# Varying a minibinder against transcription elongation factor GreA

The target is transcription elongation factor GreA from Bacteroidota.

Target sequence: METPTYLTKEGFEKLKNKLNKLIHEERPQIAQMIAEAREKGDITENAEYDAAKDAQSKLENEISQLQLLLANVKIIEEDEIDKSQVRILTVVTIKNLSNNQIISYKLVPDKEADLKQKHLGINSPVAQALLGKKIDDIVEINVPAGIIKYKILKIE

Starting binder sequence: QEMTLEELKQELGQVEEEKLIVLINLYKNPGGPYYDENEAFYRELRREIRKLRAEIAAAEAAQ

All structures and binding effects described here come from computation, with no measurement behind them.

## 1. p.Ile21Lys

Ile21, in the binder's first helix, rests against the target's Tyr105 and Val126. With lysine there, the binder is far less likely to bind, by the model, and no reliable bound arrangement emerges. The likely cause is a charge forced into a nonpolar patch, where it would shed water without finding a partner. The starting design remains the parent sequence.

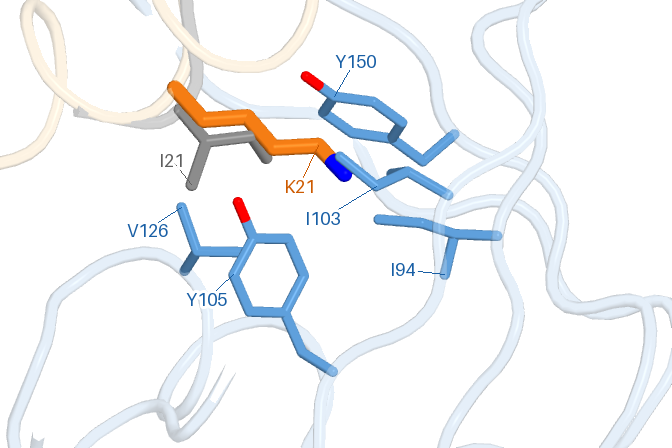
The change p.Ile21Lys, laid onto the parent's pose near the target's Tyr105, Val126 and Tyr150, with the old side chain gray, the new one orange and target residues blue. Only one of the repeated predictions is pictured each time, with dashes for its possible hydrogen bonds; the text goes by what most predictions agree on, which may be fewer bonds.

## 2. p.Val22Glu

The binder's neighboring Val22 leans on Leu115, in a target loop. Predicted binding is unchanged, and the change is set aside. Glutamate keeps the leucine contact, perhaps using its carbon stem while its charge stays in water. Elsewhere, binder Ile21 and Asn25 gain contacts and binder Ile24 loses the target's Pro125, to no net effect.

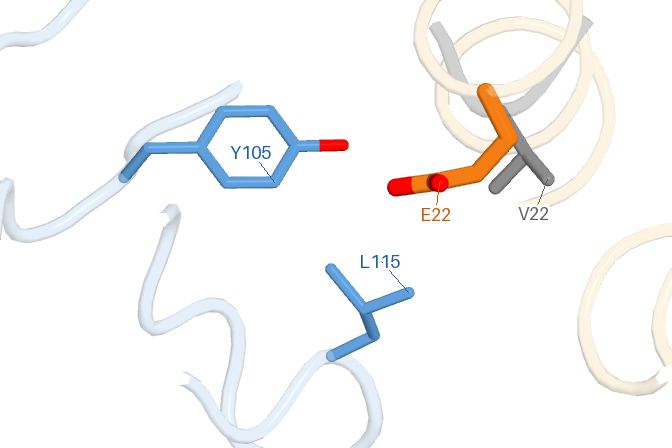
The change p.Val22Glu beside the target's Tyr105 and Leu115.

## 3. p.Asn29Gly

Asn29, in the loop between the binder's helices, only grazes the target's Pro125. Removing its side chain is computed to be neutral, so the parent sequence stands. Glycine is in equally faint contact, suggesting that the amide contributes little.

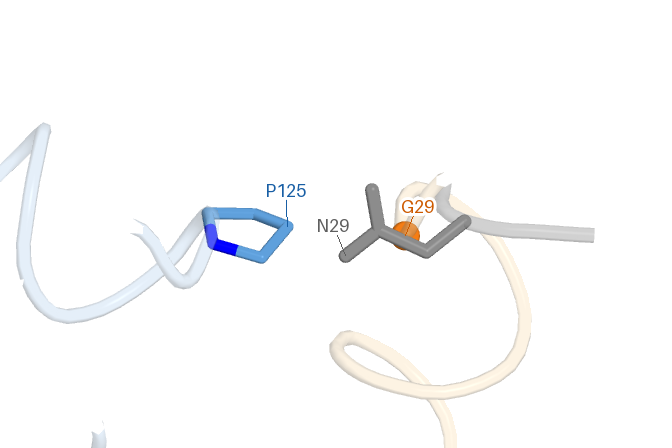
The change p.Asn29Gly near the target's Pro125.

## 4. p.Lys28Tyr

At the end of the binder's first helix, Lys28 lies against the target's Pro125 and hydrogen-bonds to the backbone of target Asn142. This change is predicted to stabilize the complex and is carried forward. Tyrosine preserves both interactions, and its flat ring probably suits proline better than a flexible lysine does. The gain comes even though binder Glu37 now sits near the similarly charged target Asp114.

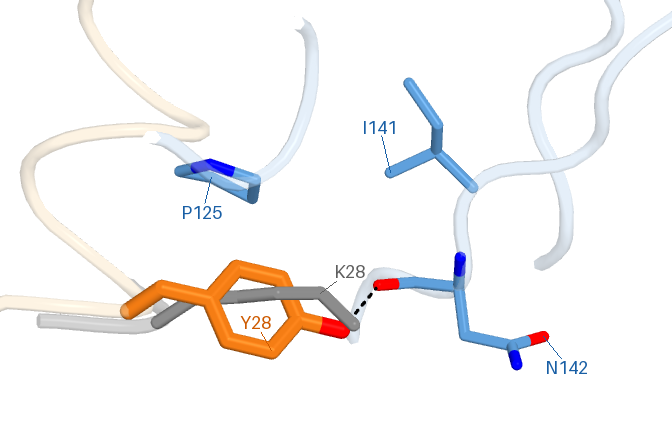
The change p.Lys28Tyr with the target's Pro125, Ile141 and Asn142.

## 5. p.Phe41Leu

From the binder's second helix, Phe41 meets the target's Leu115 and Lys116. Leucine leaves predicted binding unchanged and is not adopted. It reaches the same residues, so an aliphatic side chain seems to serve as well as a ring.

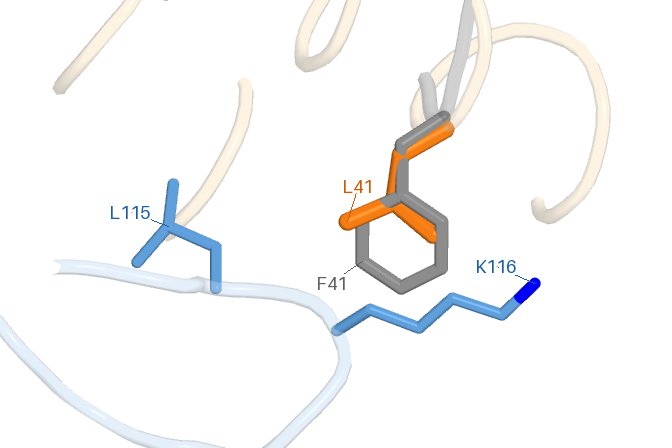
The change p.Phe41Leu against the target's Leu115 and Lys116.

## 6. p.Gln14Tyr/p.Glu18Leu

Both positions lie in the binder's first helix. Gln14 hydrogen-bonds to the target's Gln101 and the backbone of its Ile102, while Glu18 lies along target Lys118. The pair is computed to be strongly unfavorable, leaving no trustworthy model of the complex, and is dropped. Tyrosine may be unable to reproduce the amide's bonds to the target strand, and leucine removes a negative charge beside a lysine. Either change, or both, could be responsible.

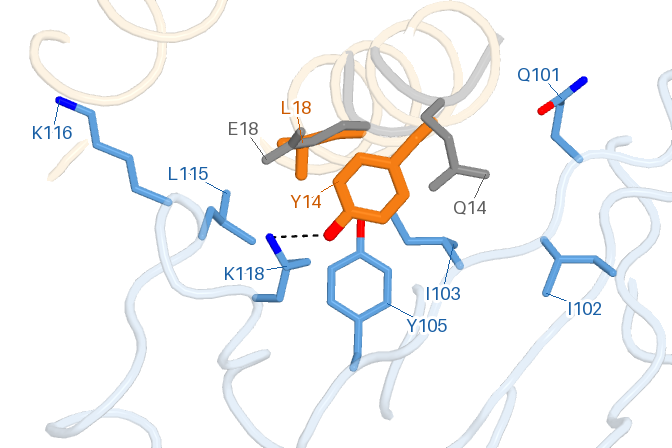
The changes p.Gln14Tyr/p.Glu18Leu near the target's Gln101, Ile102 and Lys118.

## 7. p.Asn25Glu

Asn25, in the binder's first helix, touches the target's Leu115. Predicted binding is improved, and this variant becomes the parent sequence. Glutamate retains the leucine contact, while binder Tyr34 gains a hydrogen bond to the backbone of target Lys111. That bond may help, as may glutamate's greater preference for helices, but the local contacts offer no clear explanation.

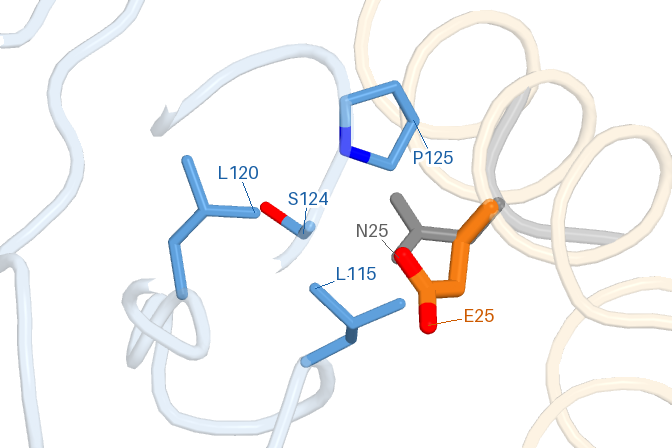
The change p.Asn25Glu among the target's Leu115, Leu120, Ser124 and Pro125.

## 8. p.Glu17Arg

Glu17, also in the binder's first helix, hydrogen-bonds to the target's Asn96, Asn99 and Tyr150 and nestles against its Gln101 and Ile103. Arginine is predicted to destabilize the complex severely and is rejected. The model finds no dependable placement for the binder. A compact carboxylate accepts hydrogen bonds, whereas the longer arginine donates them, so it probably fits neither the chemistry nor the space.

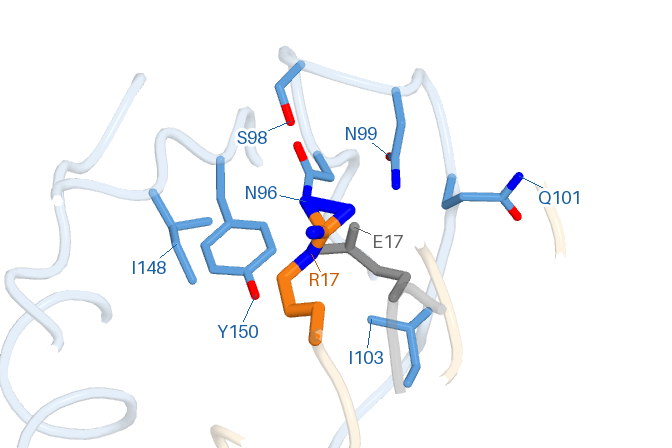
The change p.Glu17Arg with the target's Asn96, Asn99, Gln101 and Tyr150.

## 9. p.Ile21Val/p.Glu44Arg

Binder Ile21 now contacts the target's Tyr105, Val126 and Tyr150, and Glu44, in the binder's second helix, forms a salt bridge with target Lys116. The variant is about as likely to bind as the parent sequence, by the model, and is not kept. Valine reaches only Tyr105, and arginine has no lasting partner. Beside the lysine result, this suggests that nonpolar character matters more than exact size at position 21, although the paired changes could mask each other.

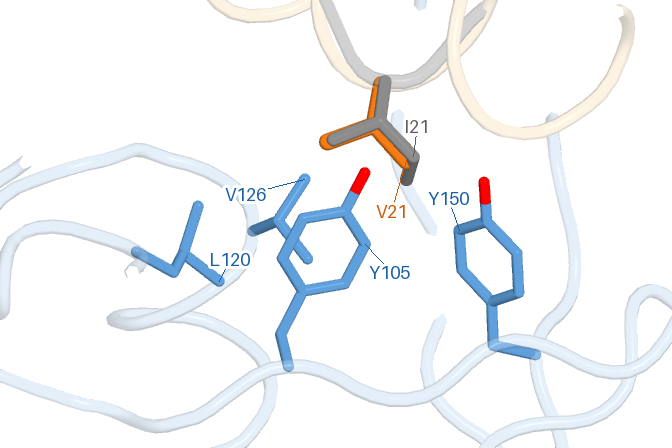
The change p.Ile21Val with the target's Tyr105, Leu120, Val126 and Tyr150.

## 10. p.Ala54Val

Ala54, in the binder's second helix, has no persistent contact with the target. The change is computed to be neutral, and alanine stays. Valine makes no contact either, as expected away from the interface.

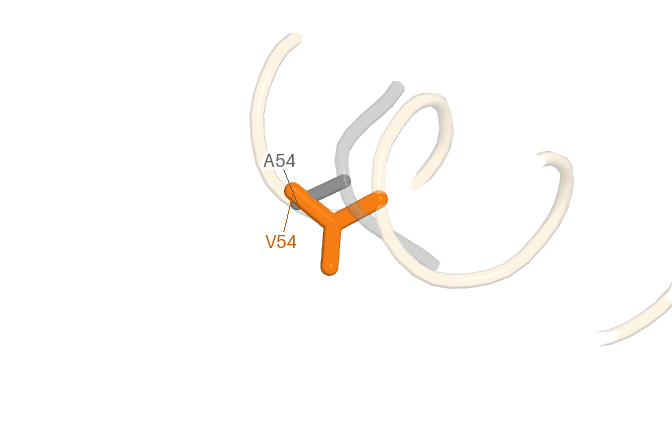
The change p.Ala54Val, with no target residue close enough to draw.

## 11. p.Glu25Leu/p.Tyr27Met

In the binder's first helix, Glu25 touches the target's Leu115, and Tyr27 rests on target Pro144. Predicted binding is reduced, so neither change is kept. Yet both new residues touch more of the target: leucine adds Leu120, Ser124 and Val126, and methionine adds Val143. Meanwhile, binder Ile24 loses target Pro125, binder Tyr34 loses its bond to target Lys111, and binder Glu37 parts from target Asp114. The lost packing and hydrogen bond, or the missing ring at position 27, may outweigh the gains, but the two changes cannot be judged separately.

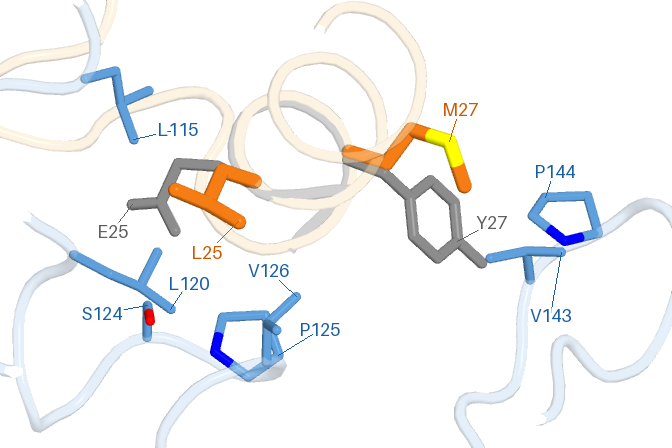
The changes p.Glu25Leu/p.Tyr27Met with the target's Leu115, Leu120, Val126, Val143 and Pro144.

## 12. p.Glu44Tyr

This change replaces only binder Glu44, the salt-bridge partner of the target's Lys116. Predicted binding is unchanged, and the parent sequence is retained. Tyrosine finds no steady partner, and binder Gln14 loses a hydrogen bond to target Gln101. As with arginine here, the bridge appears dispensable, perhaps because water competes well for charges at an interface's rim.

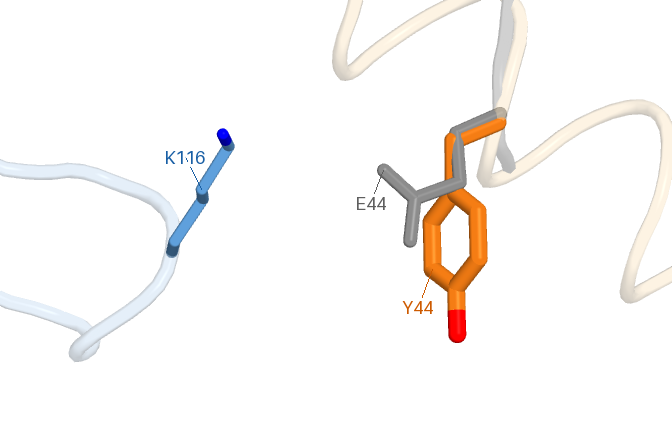
The change p.Glu44Tyr beside the target's Lys116.

## 13. p.Val22Trp

Binder Val22, still against the target's Leu115, becomes tryptophan. The binder is now much less likely to bind, by the model, and the variant is discarded. No convincing complex is obtained. Since glutamate is tolerated here, bulk is the probable obstacle: the rigid indole may not fit between the binder's helix and the target's loop.

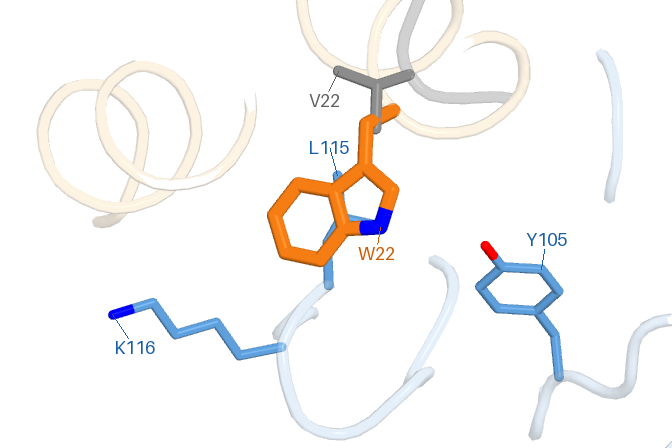
The change p.Val22Trp near the target's Tyr105, Leu115 and Lys116.

## 14. p.Asn29Ser/p.Asn38Ala

Asn29, in the binder's loop, brushes the target's Pro125, and Asn38, in its second helix, brushes target Leu115. Together the changes are computed to be favorable, and both enter the parent sequence. The new residues remain marginal contacts, but binder Glu25 trades Leu115 for the target's Pro125 and hydrogen-bonds to target Ser124 and the backbone of Val126. Binder Ile24 gives up target Pro125 and Val143.

The benefit may be indirect. Glutamate now sits at the start of a target helix, where free backbone NH groups welcome a carboxylate. Neither change is tested alone, so neither can take the credit.

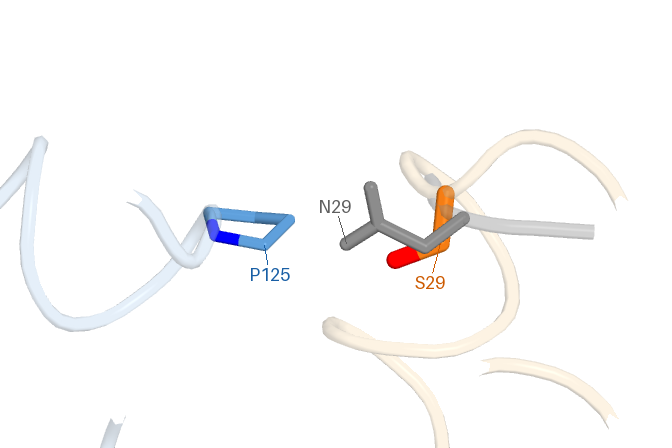
The change p.Asn29Ser near the target's Pro125.

## 15. p.Val22Thr/p.Glu37Gln

Binder Val22 leans on the target's Leu115, while Glu37, in the binder's second helix, has no stable target contact. The variant is predicted neither to stabilize nor to destabilize the complex and is left behind. Threonine only skims Leu115, and glutamine only skims target Ala113. Threonine is close to valine in size, consistent with position 22 tolerating polarity better than bulk.

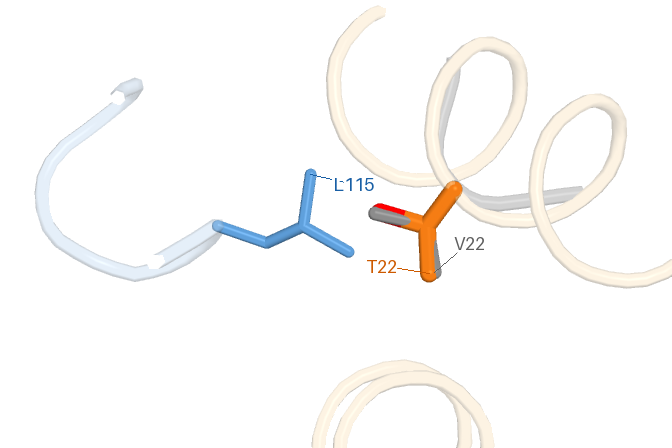
The change p.Val22Thr beside the target's Leu115.

## 16. p.Leu23Tyr/p.Phe41Leu

Leu23, in the binder's first helix, makes no regular contact with the target, while binder Phe41 covers target Leu115 and Lys116. Predicted binding is again unchanged, and the parent sequence stays. Tyrosine reaches target Val143, leucine preserves the contacts at position 41, and binder Glu18 loses target Ile103. The added contact may be too peripheral to matter, or may be offset by that loss.

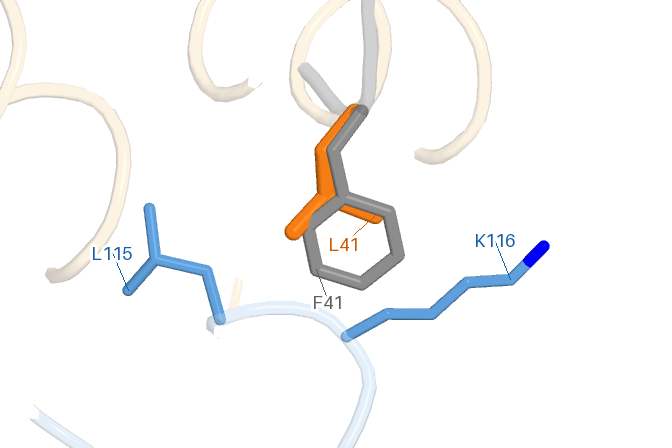
The change p.Phe41Leu with the target's Leu115 and Lys116.

## What the predictions favor

The best design carries p.Asn25Glu/p.Lys28Tyr/p.Asn29Ser/p.Asn38Ala. Its interface is modelled with confidence, and it is far more likely to bind than the starting design, by the model.

Final binder sequence: QEMTLEELKQELGQVEEEKLIVLIELYYSPGGPYYDEAEAFYRELRREIRKLRAEIAAAEAAQ

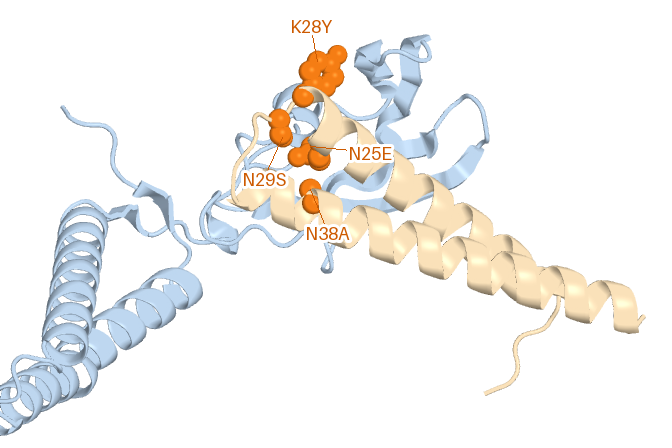
The final complex, with the target pale blue, the binder pale orange and side chains that differ from the start as orange spheres.

The binder's first helix carries most of the modelled interface. At one end, the predictions favor Glu17 accepting hydrogen bonds from the target's Asn96, Asn99 and Tyr150. Binder Gln14 bonds to target Gln101 and Ile102, and binder Glu18 forms a salt bridge with target Lys118; these two are best kept as a pair. In the middle, position 21 needs a nonpolar side chain against the target's Tyr105, and position 22 a modestly sized one beside its Leu115. Binder Leu20 and Ile24, never varied, extend the nonpolar surface toward target Ile148.

At the far end, the predictions favor binder Glu25 by the target's Ser124 and Val126, and Tyr28 against its Pro125, with Ser29 and Ala38 taken together. Binder Tyr27 rests on target Pro144. The second helix is more permissive: position 41 accepts phenylalanine or leucine, and the salt bridge at 44 is optional.

The changes to avoid are lysine at 21, arginine at 17, tryptophan at 22, tyrosine at 14 combined with leucine at 18, and leucine at 25 combined with methionine at 27. That last pair shows that touching more of this target does not by itself improve predicted binding.